Researcher: A phenylalanine on one strand marks this site on the HicB-like antitoxin of toxin-antitoxin system domain-containing protein, from bacteria. Our binder is an antibody Fv.

The target sequence is: MKTINVEIWKSEKFYIAKCLEYSNCFTQGKTIEETIRNIKEVIYLILNIKKPKLNIILKDSLVEAL

The starting design is: VH: QVQLVQSGAEVKKPGASVKVSCKASGYTFTNYTDHWVRQAPGQGLEWMGYIPMYIDIIEYNQKFKDRVTMTRDTSTSTVYMELSSLRSEDTAVYYCARSDLLHLGILYWGQGTLVTVSS VL: DVVMTQSPLSLPVTLGQPASISCRSSQSLQFSNGVNFLHWFQQRPGQSPRRLIYKASNRDSGVPDRFSGSGSGTDFTLKISRVEAEDVGVYYCSQELQLPYTFGGGTKVEIK

In silico complex, binder last:
């Protein structure tokens, strides 16, 4: 199973996660850890993959305080 | 259960803008996303973009990215699509549509809004 | 953009006879786990589209069992085992794997 690329960035109140390989795969969370848990659940619902291998890509807005 | 009701038909001149609303009624899951799809008379379907109600992510078809703006009002469960710099080829029925996470795709459709662009 | 090509463009059929509609994509719609992000819609005259089939072969609730979908990768088929008068309309395939989402050009089914 290929590694799934997930971008994470911060919006106003939430961290947002989006899969790069397909368009209906996104979620949010209050913390980065919650957001990662949530995107794994979305991947399970979409693709029926219980233990996906993820490559987490942190976007500039997450890395740099605005 | 889910009903998508759109604002009424509009007639516009070239160069104007149009803003179409779409309001959900009934009970909905929070894991849904609203899409805008248009259909020119006698033509097929063209996807314009999507906007989730509660997640801060928006995607536009690059064909429209400089002319389309999608917004939402969570307090009224209403989404909006605004298309600017209208041309005659923008004459179409504009549909809002909703995808859900259980079926992984667009499932519910509004009744459509006819936008006519004529000089 | 993923180009979706349908054939035929027009499909006149006799009541009670089978109909078959082809959809081909310019790129594979199959994800690495075997899921195909290909859907089929029906648009009756004067109505909004209605989804019939999702993920290539899954019939939505309330869709008659005379409708079936098959195929994978780049080649997909919608079949109607016995066409009824209510099946008149335009049928579209769509892909929801890559942005922008794209639709086939449509196949108009008519009773001859």
């Amino acid at each position: 199973m290929k590694t799934i690329n997930v971008e994470i960035w911060k919006s106003e109140k939430f961290y947002i996660a989006k899969c790069l390989e397909y368009s209906n795969c996104f979620t949010q969370g209050k913390t980065i850890e919650e957001t990662i848990r949530n995107i794994k659940e979305v991947i399970y619902l979409i693709l029926n993959i219980k233990k996906p291998k993820l490559n987490i890509i942190l976007k500039d807005s997450l890395v740099e305080a605005l | 259960q889910v009903q998508l009701v759109q604002s009424g038909a509009e007639v516009k001149k070239p160069g104007a803008s149009v803003k179409v609303s779409c309001k959900a009624s009934g009970y909905t899951f929070t894991n849904y996303t609203d899409h805008w799809v248009r259909q020119a008379p006698g033509q097929g379907l063209e996807w314009m973009g999507y906007i989730p109600m509660y997640i801060d992510i928006i995607e536009y078809n690059q064909k429209f990215k400089d002319r389309v703006t999608m917004t939402r009002d969570t307090s009224t469960s209403t989404v909006y699509m605004e298309l600017s710099s209208l041309r005659s080829e923008d004459t179409a029925v504009y549909y809002c549509a909703r995808s859900d996470l259980l079926h992984l795709g667009i499932l519910y459709w509004g009744q459509g809004t006819l936008v006519t662009v004529s000089s | 953009d993923v180009v979706m090509t349908q054939s035929p463009l027009s499909l006149p059929v006799t009541l009670g006879q089978p109909a078959s509609i082809s959809c081909r994509s310019s790129q594979s719609l199959q994800f690495s786990n075997g899921v195909n992000f290909l859907h089929w819609f029906q648009q009756r005259p004067g109505q909004s589209p209605r989804r019939l089939i999702y993920k290539a072969s899954n019939r939505d609730s309330g869709v008659p069992d005379r409708f079936s979908g098959s195929g994978s990768g780049t080649d997909f088929t919608l079949k109607i085992s016995r066409v009824e008068a209510e099946d008149v309309g335009v049928y579209y395939c769509s892909q929801e794997l890559q942005l922008p989402y794209t639709f086939g050009g449509g196949t108009k089914v008519e009773i001859k």

How do they meet?

Modeller: The structures here are predictions, and every outcome is computed from their interfaces rather than measured. Numbering is sequential along each chain, and residues without a VH or VL label are the target's. CDR-H2 covers that phenylalanine, Phe26, and nearby strand residues. VL meets the loop from Glu21 to Asn24, while both chains reach the helix bearing Leu45, Ile46 and Leu47.

Researcher: The first trial combines VH Thr33Phe in CDR-H1 with VH Ile55Thr in CDR-H2. What happens?

Modeller: Predicted affinity is lower, and the variant has no reliable placement. In the parent sequence, VH Thr33 touches Phe26, while VH Ile55 lies across Ile16, Phe26, Thr27 and Gln28. Threonine offers that patch less hydrophobic surface, and the added ring may crowd Phe26, so either substitution could be responsible.

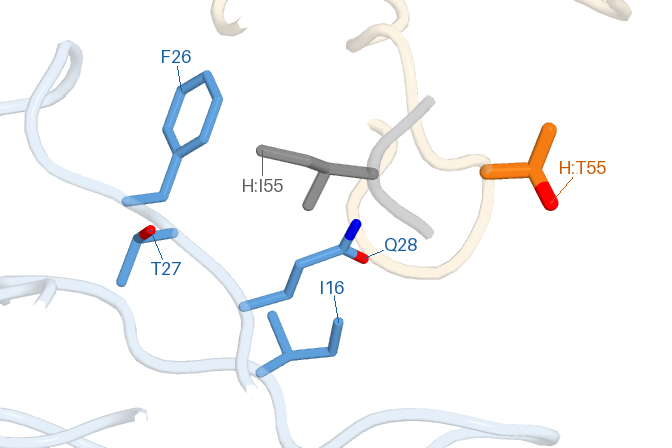
VH Ile55Thr is overlaid on the parent's pose near Ile16, Phe26, Thr27 and Gln28, with the old side chain gray, the new one orange and target residues blue. Only one of the repeated predictions is pictured each time, with dashes for its possible hydrogen bonds; the text counts only contacts that most of the models share.

Researcher: What about VL Val35Leu in CDR-L1 with VL Glu96Asp in CDR-L3?

Modeller: This pair has higher predicted affinity and becomes the parent sequence. VL Val35 only grazes Leu47, whereas the longer leucine rests against it, a plausible hydrophobic gain. Both acids at VL 96 just brush Asn24. The improvement comes despite VH Thr33 leaving Phe26 and VH Leu104 leaving Ile46, and neither substitution can take sole credit.

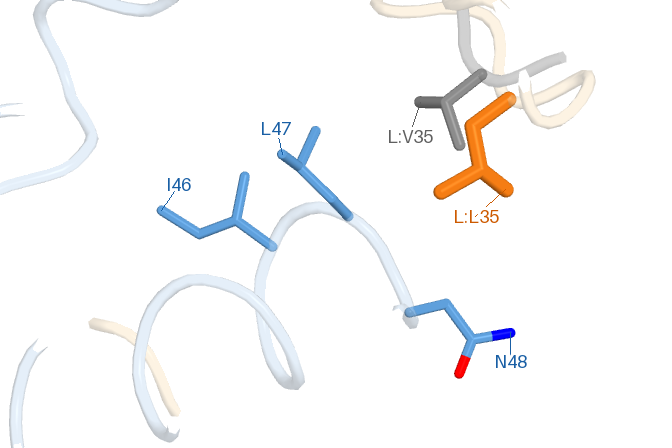
VL Val35Leu is shown with Ile46, Leu47 and Asn48.

Researcher: And VH Ile57Leu in CDR-H2 with VH Leu101Ile in CDR-H3?

Modeller: Predicted affinity is essentially unchanged, so the parent sequence stays. Leucine at VH 57 keeps Trp9 and Phe26 but lets go of Lys18. Both side chains at VH 101 contact Val42, Leu45 and Ile46. Swapping these isomers preserves hydrophobic character, which may be why little changes.

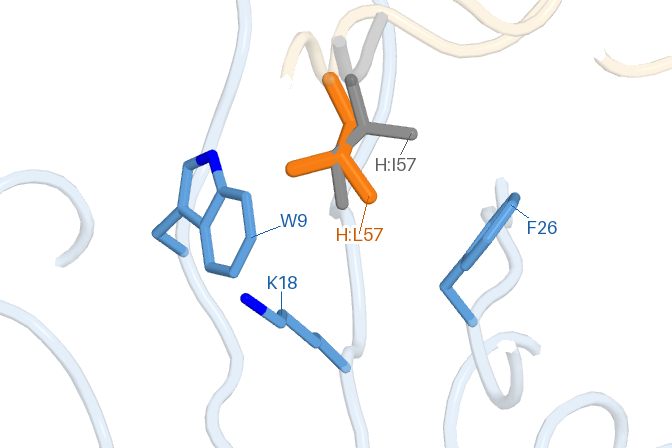
VH Ile57Leu appears beside Trp9, Lys18 and Phe26.

Researcher: How do VL Phe31Tyr and VL Phe37Asp, both in CDR-L1, fare?

Modeller: They leave predicted affinity about level and are not kept. The ring at VL 31 still meets Tyr22 and Leu47, trading Ile49 for Ile46. Aspartate at VL 37 loses the phenylalanine's contacts with Ile46 and Leu47, and VL Leu35 also leaves Leu47. The tyrosine might compensate, but the contacts don't explain why these losses cost so little.

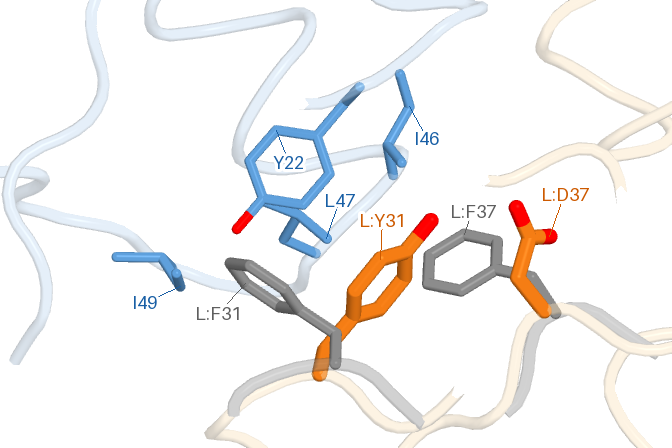
VL Phe31Tyr and VL Phe37Asp are drawn with Tyr22, Ile46, Leu47 and Ile49.

Researcher: Suppose VH Ile57Leu is paired with VH Ile106Leu in CDR-H3.

Modeller: Predicted affinity rises, and both enter the parent sequence. VH Leu57 again holds Trp9 and Phe26 without Lys18, and neither residue at VH 106 keeps a steady target contact. Elsewhere, VH Leu104 regains Ile46, VL Phe31 reaches Glu21 and VL Ser32 reaches Lys2, while VL Phe37 loses Ile46. An indirect adjustment of the loops is possible, though neither substitution is tested alone.

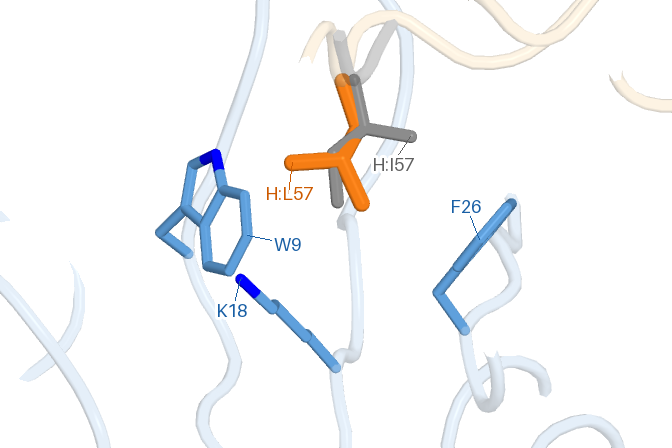
Trp9, Lys18 and Phe26 are displayed around VH Ile57Leu.

Researcher: What comes of VL Leu99Met and VL Tyr101Pro in CDR-L3?

Modeller: Lower predicted affinity, so both are dropped. Methionine contacts Ser23 as leucine does. VL Tyr101, however, hydrogen bonds to Ser23 and Asn24, while proline only skims Ser23. VH Tyr50 also loses its bond to the Ser23 backbone. Although some packing appears elsewhere, I suspect that losing the ring and those bonds loosens the fit around this loop.

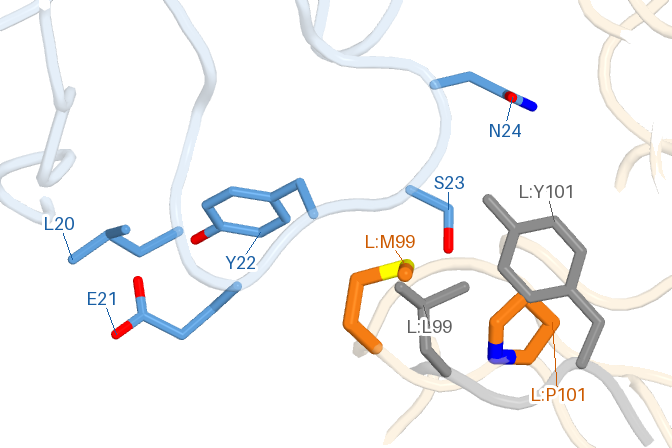
VL Leu99Met and VL Tyr101Pro are shown with the target stretch from Leu20 to Asn24.

Researcher: Take VH Leu106Ile with VL Asp96Gly.

Modeller: Predicted affinity falls, and the parent sequence stands. VH 106 remains without a steady contact. In the current parent, VL Asp96 hydrogen bonds to Tyr22 and Asn24, whereas glycine offers only a backbone bond to Ser23. VL Leu97 gains a backbone bond there too, but VL Phe37 loses Tyr22. The missing carboxylate is a likely cost, though the VH reversion may contribute.

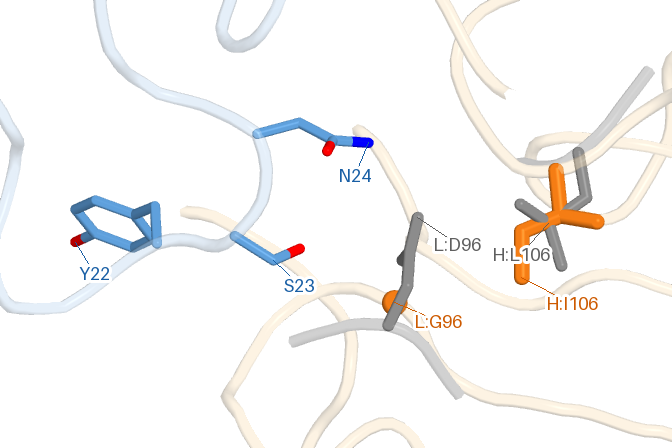
This view of VL Asp96Gly and VH Leu106Ile includes Tyr22, Ser23 and Asn24.

Researcher: What of VH Asp56Arg in CDR-H2 with VL Leu35Arg?

Modeller: Predicted affinity is far lower, with no dependable model of the complex, and the pair is rejected. In the parent sequence, VH Asp56 hydrogen bonds to Ser11 and VL Leu35 leans on Leu47. A long, positive arginine could disrupt either the short polar contact or the hydrophobic one.

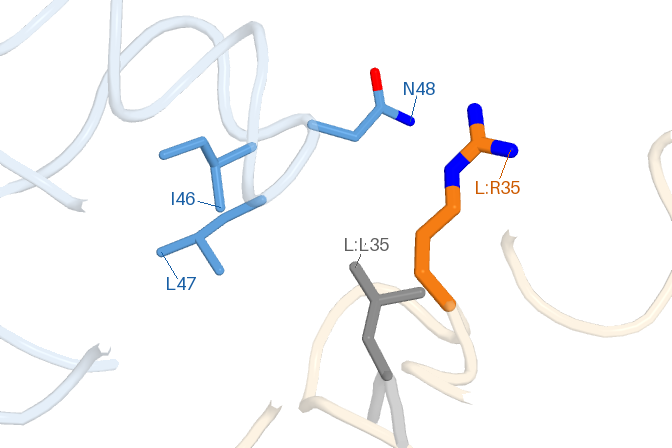
VL Leu35Arg is pictured with Ile46, Leu47 and Asn48.

Researcher: And VH Leu57Lys with VL Asp96Phe?

Modeller: Here predicted affinity drops steeply, no convincing pose emerges, and neither is retained. Lysine puts a charge where VH Leu57 meets Trp9 and Phe26, near the already positive Lys18. Phenylalanine is bulky and cannot reproduce VL Asp96's side-chain hydrogen bonding at Tyr22 and Asn24. Both are plausible mismatches.

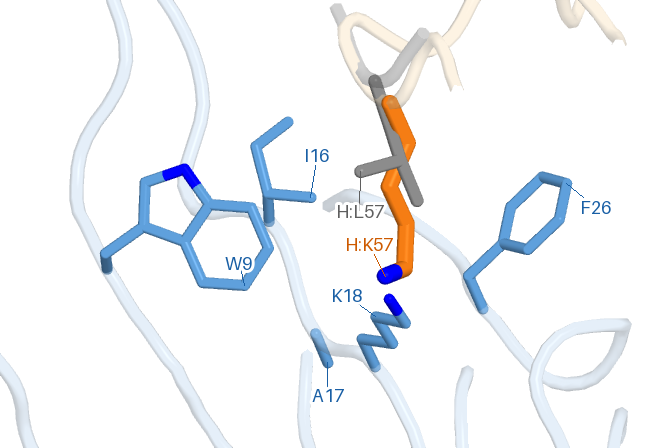
VH Leu57Lys is overlaid on the parent's pose near Trp9, Ile16, Ala17, Lys18 and Phe26.

Researcher: How about VH Asp56Asn with VL Ser32Thr in CDR-L1?

Modeller: Predicted affinity holds steady, and we keep the parent sequence. Asparagine preserves the hydrogen bond to Ser11, with less packing, and threonine touches Lys2 as serine does. That suggests the Ser11 bond needs a polar partner but not necessarily a negative one.

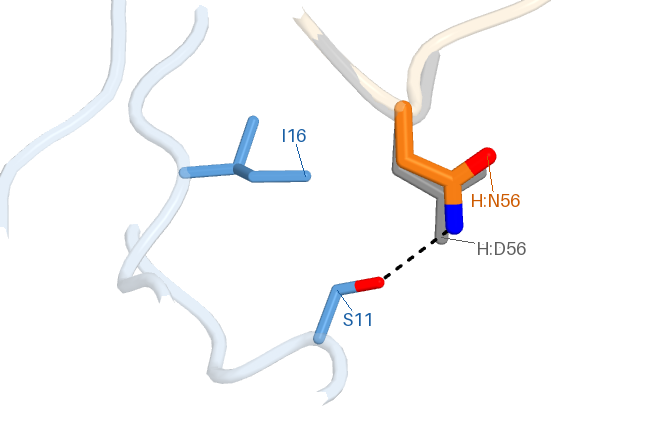
VH Asp56Asn is shown beside Ser11 and Ile16.

Researcher: What does VH Leu57Asn with VL Leu35Arg give?

Modeller: Much lower predicted affinity and no trustworthy pose, so it is discarded. Both substitutions replace hydrophobic contacts with polar groups, at Trp9 and Phe26 for VH and at Leu47 for VL. Arginine at VL 35 has now accompanied two large losses, as has a polar residue at VH 57, but neither is isolated.

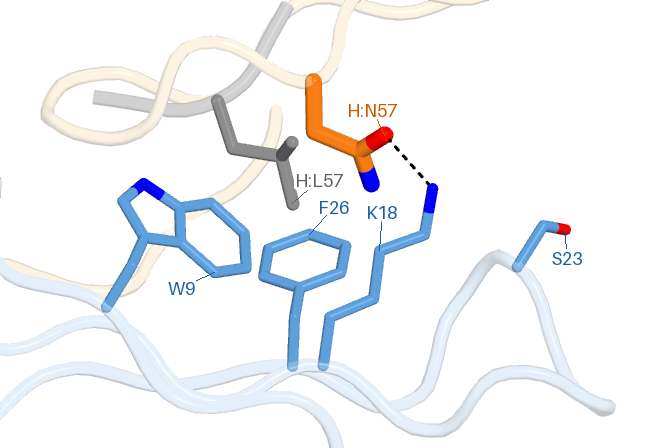
VH Leu57Asn appears with Trp9, Lys18, Ser23 and Phe26.

Researcher: Consider VH Tyr54Thr and VH Glu59Leu in CDR-H2.

Modeller: The prediction is for lower affinity, leaving the parent sequence in place. VH Tyr54 bonds through its backbone to Gln28, which threonine scarcely reaches, perhaps because the loop shifts. Leucine cannot form VH Glu59's salt bridge with Lys18. VH Leu101 also leaves Leu45. The two lost polar links probably matter, in unknown proportions.

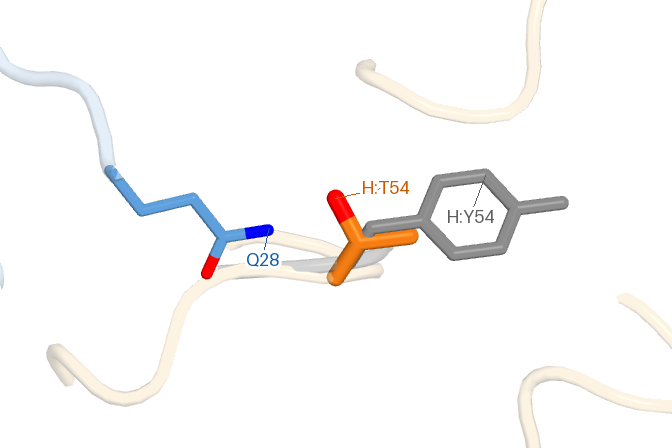
VH Tyr54Thr is drawn next to Gln28.

Researcher: And VL Leu97Met with VL Tyr101Phe in CDR-L3?

Modeller: There is no real change in predicted affinity, and neither is adopted. Methionine keeps the Tyr22 contact and adds backbone hydrogen bonding with Ser23. Phenylalanine gives up the tyrosine's bonds but still lies against Ser23 and Asn24, and VL Phe31 gains Ile4. Set beside the proline trial, this suggests the ring matters more than its hydroxyl, unless the new contacts mask a loss.

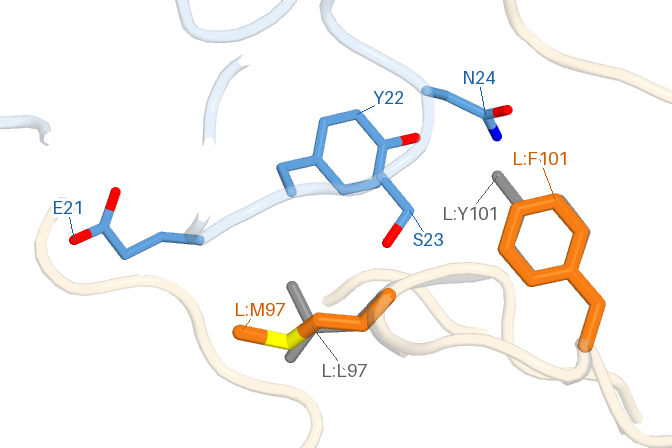
VL Leu97Met and VL Tyr101Phe are shown with Glu21, Tyr22, Ser23 and Asn24.

Researcher: What happens with VL Leu35Val and VL Asp96Asn?

Modeller: Predicted affinity is sharply lower, and the parent sequence stays. Valine touches Asn48 instead of Leu47. Asparagine replaces the aspartate's bonds to Tyr22 and Asn24 with one involving the backbone, to Tyr22. VH Leu102 takes over Leu45 from VH Leu101, and VL Phe37 regains Ile46. Shorter reach at VL 35 and lost charge at VL 96 could both contribute.

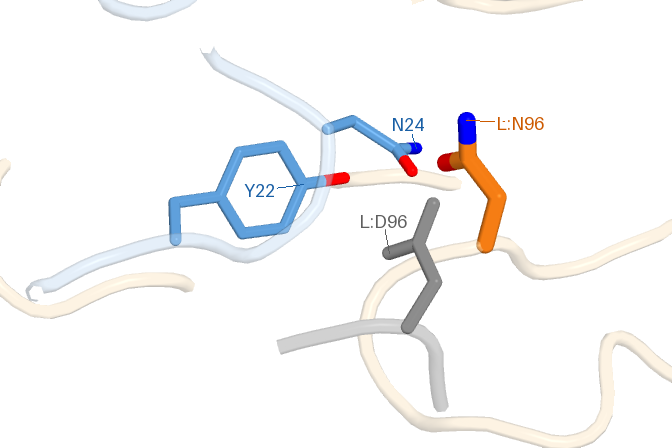
VL Asp96Asn is pictured with Tyr22 and Asn24.

Researcher: How do VH Leu101Ile and VH Leu104Gly in CDR-H3 do?

Modeller: They yield higher predicted affinity and join the parent sequence. VH Leu101 contacts Val42, Leu45 and Ile46, yet isoleucine now only brushes Ile46. Glycine gives up VH Leu104's Ile46 contact and just grazes Tyr22. These local losses don't explain the gain. However, VL Phe31 picks up Ile4 and VL Leu97 bonds backbone to backbone with Ser23, so a less bulky CDR-H3 may let VL settle better.

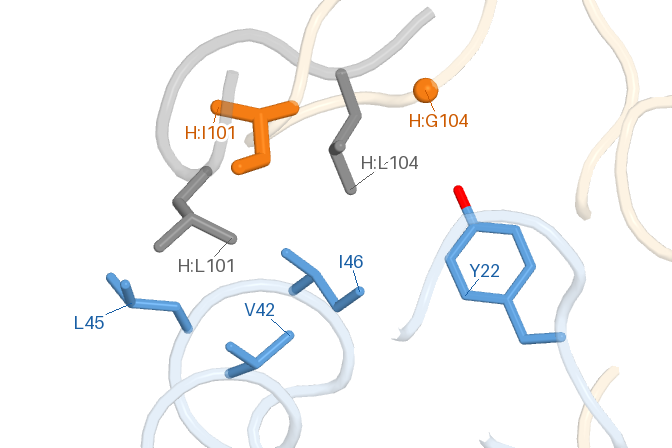
VH Leu101Ile and VH Leu104Gly are displayed with Tyr22, Val42, Leu45 and Ile46.

Researcher: What about VL Asn33Lys and VL Leu35Phe in CDR-L1?

Modeller: Predicted affinity goes down, and both are set aside. VL Asn33 hydrogen bonds to the Leu47 backbone and touches Ile49, while lysine finds no stable partner. Phenylalanine keeps Leu47 and adds Asn48, but VL Phe31 loses Ile4 and VL Ser32 loses Lys2. The lost bond or the bulkier ring may displace the loop.

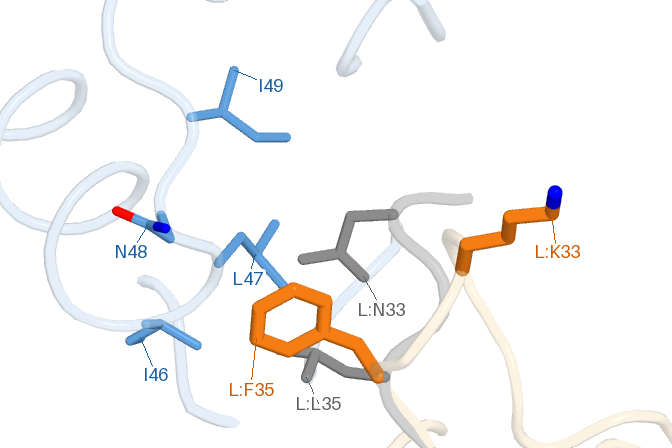
VL Leu35Phe and VL Asn33Lys are shown with Ile46, Leu47, Asn48 and Ile49.

Researcher: Which design is best overall?

Modeller: The one carrying VH Ile57Leu, Leu101Ile, Leu104Gly and Ile106Leu, with VL Val35Leu and Glu96Asp. Its predicted affinity is far higher than the starting design's, although confidence in its modelled interface is moderate.

Its sequence is: VH: QVQLVQSGAEVKKPGASVKVSCKASGYTFTNYTDHWVRQAPGQGLEWMGYIPMYIDLIEYNQKFKDRVTMTRDTSTSTVYMELSSLRSEDTAVYYCARSDILHGGLLYWGQGTLVTVSS VL: DVVMTQSPLSLPVTLGQPASISCRSSQSLQFSNGLNFLHWFQQRPGQSPRRLIYKASNRDSGVPDRFSGSGSGTDFTLKISRVEAEDVGVYYCSQDLQLPYTFGGGTKVEIK

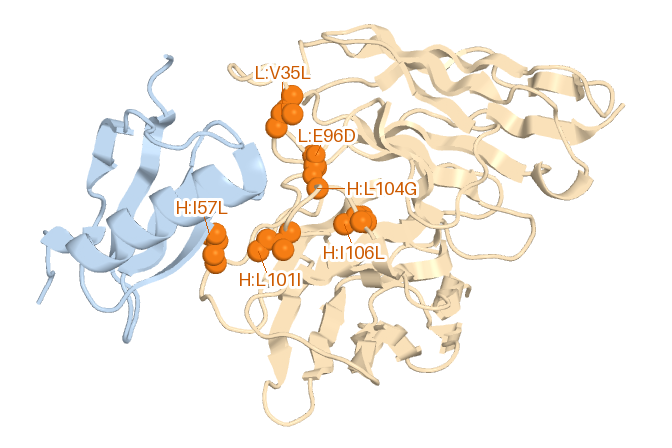
The whole final complex has the target in pale blue, the binder in pale orange and side chains that differ from the start as orange spheres.

Researcher: So what does this target want from a binder?

Modeller: On the strands, the predictions favor hydrophobic cover around Phe26 from VH Tyr50, Pro52, Ile55 and Leu57, with isoleucine also accepted at VH 57. Polar links border that patch: the VH Tyr54 backbone to Gln28, aspartate or asparagine at VH 56 to Ser11, and VH Glu59 to Lys18.

At the loop around Ser23, they favor aspartate at VL 96, backbone bonding from VL 97 and an aromatic ring at VL 101. Around Leu47, they favor a ring at VL 31, asparagine at VL 33 and leucine at VL 35. CDR-H3 can be leaner, with VH Leu102 covering Leu45.

The predictions argue against polar or charged residues at VH 55, VH 57 and VL 35, removing the acids at VH 59 and VL 96, and proline at VL 101. Every trial pairs two substitutions, so each of these preferences remains an inference.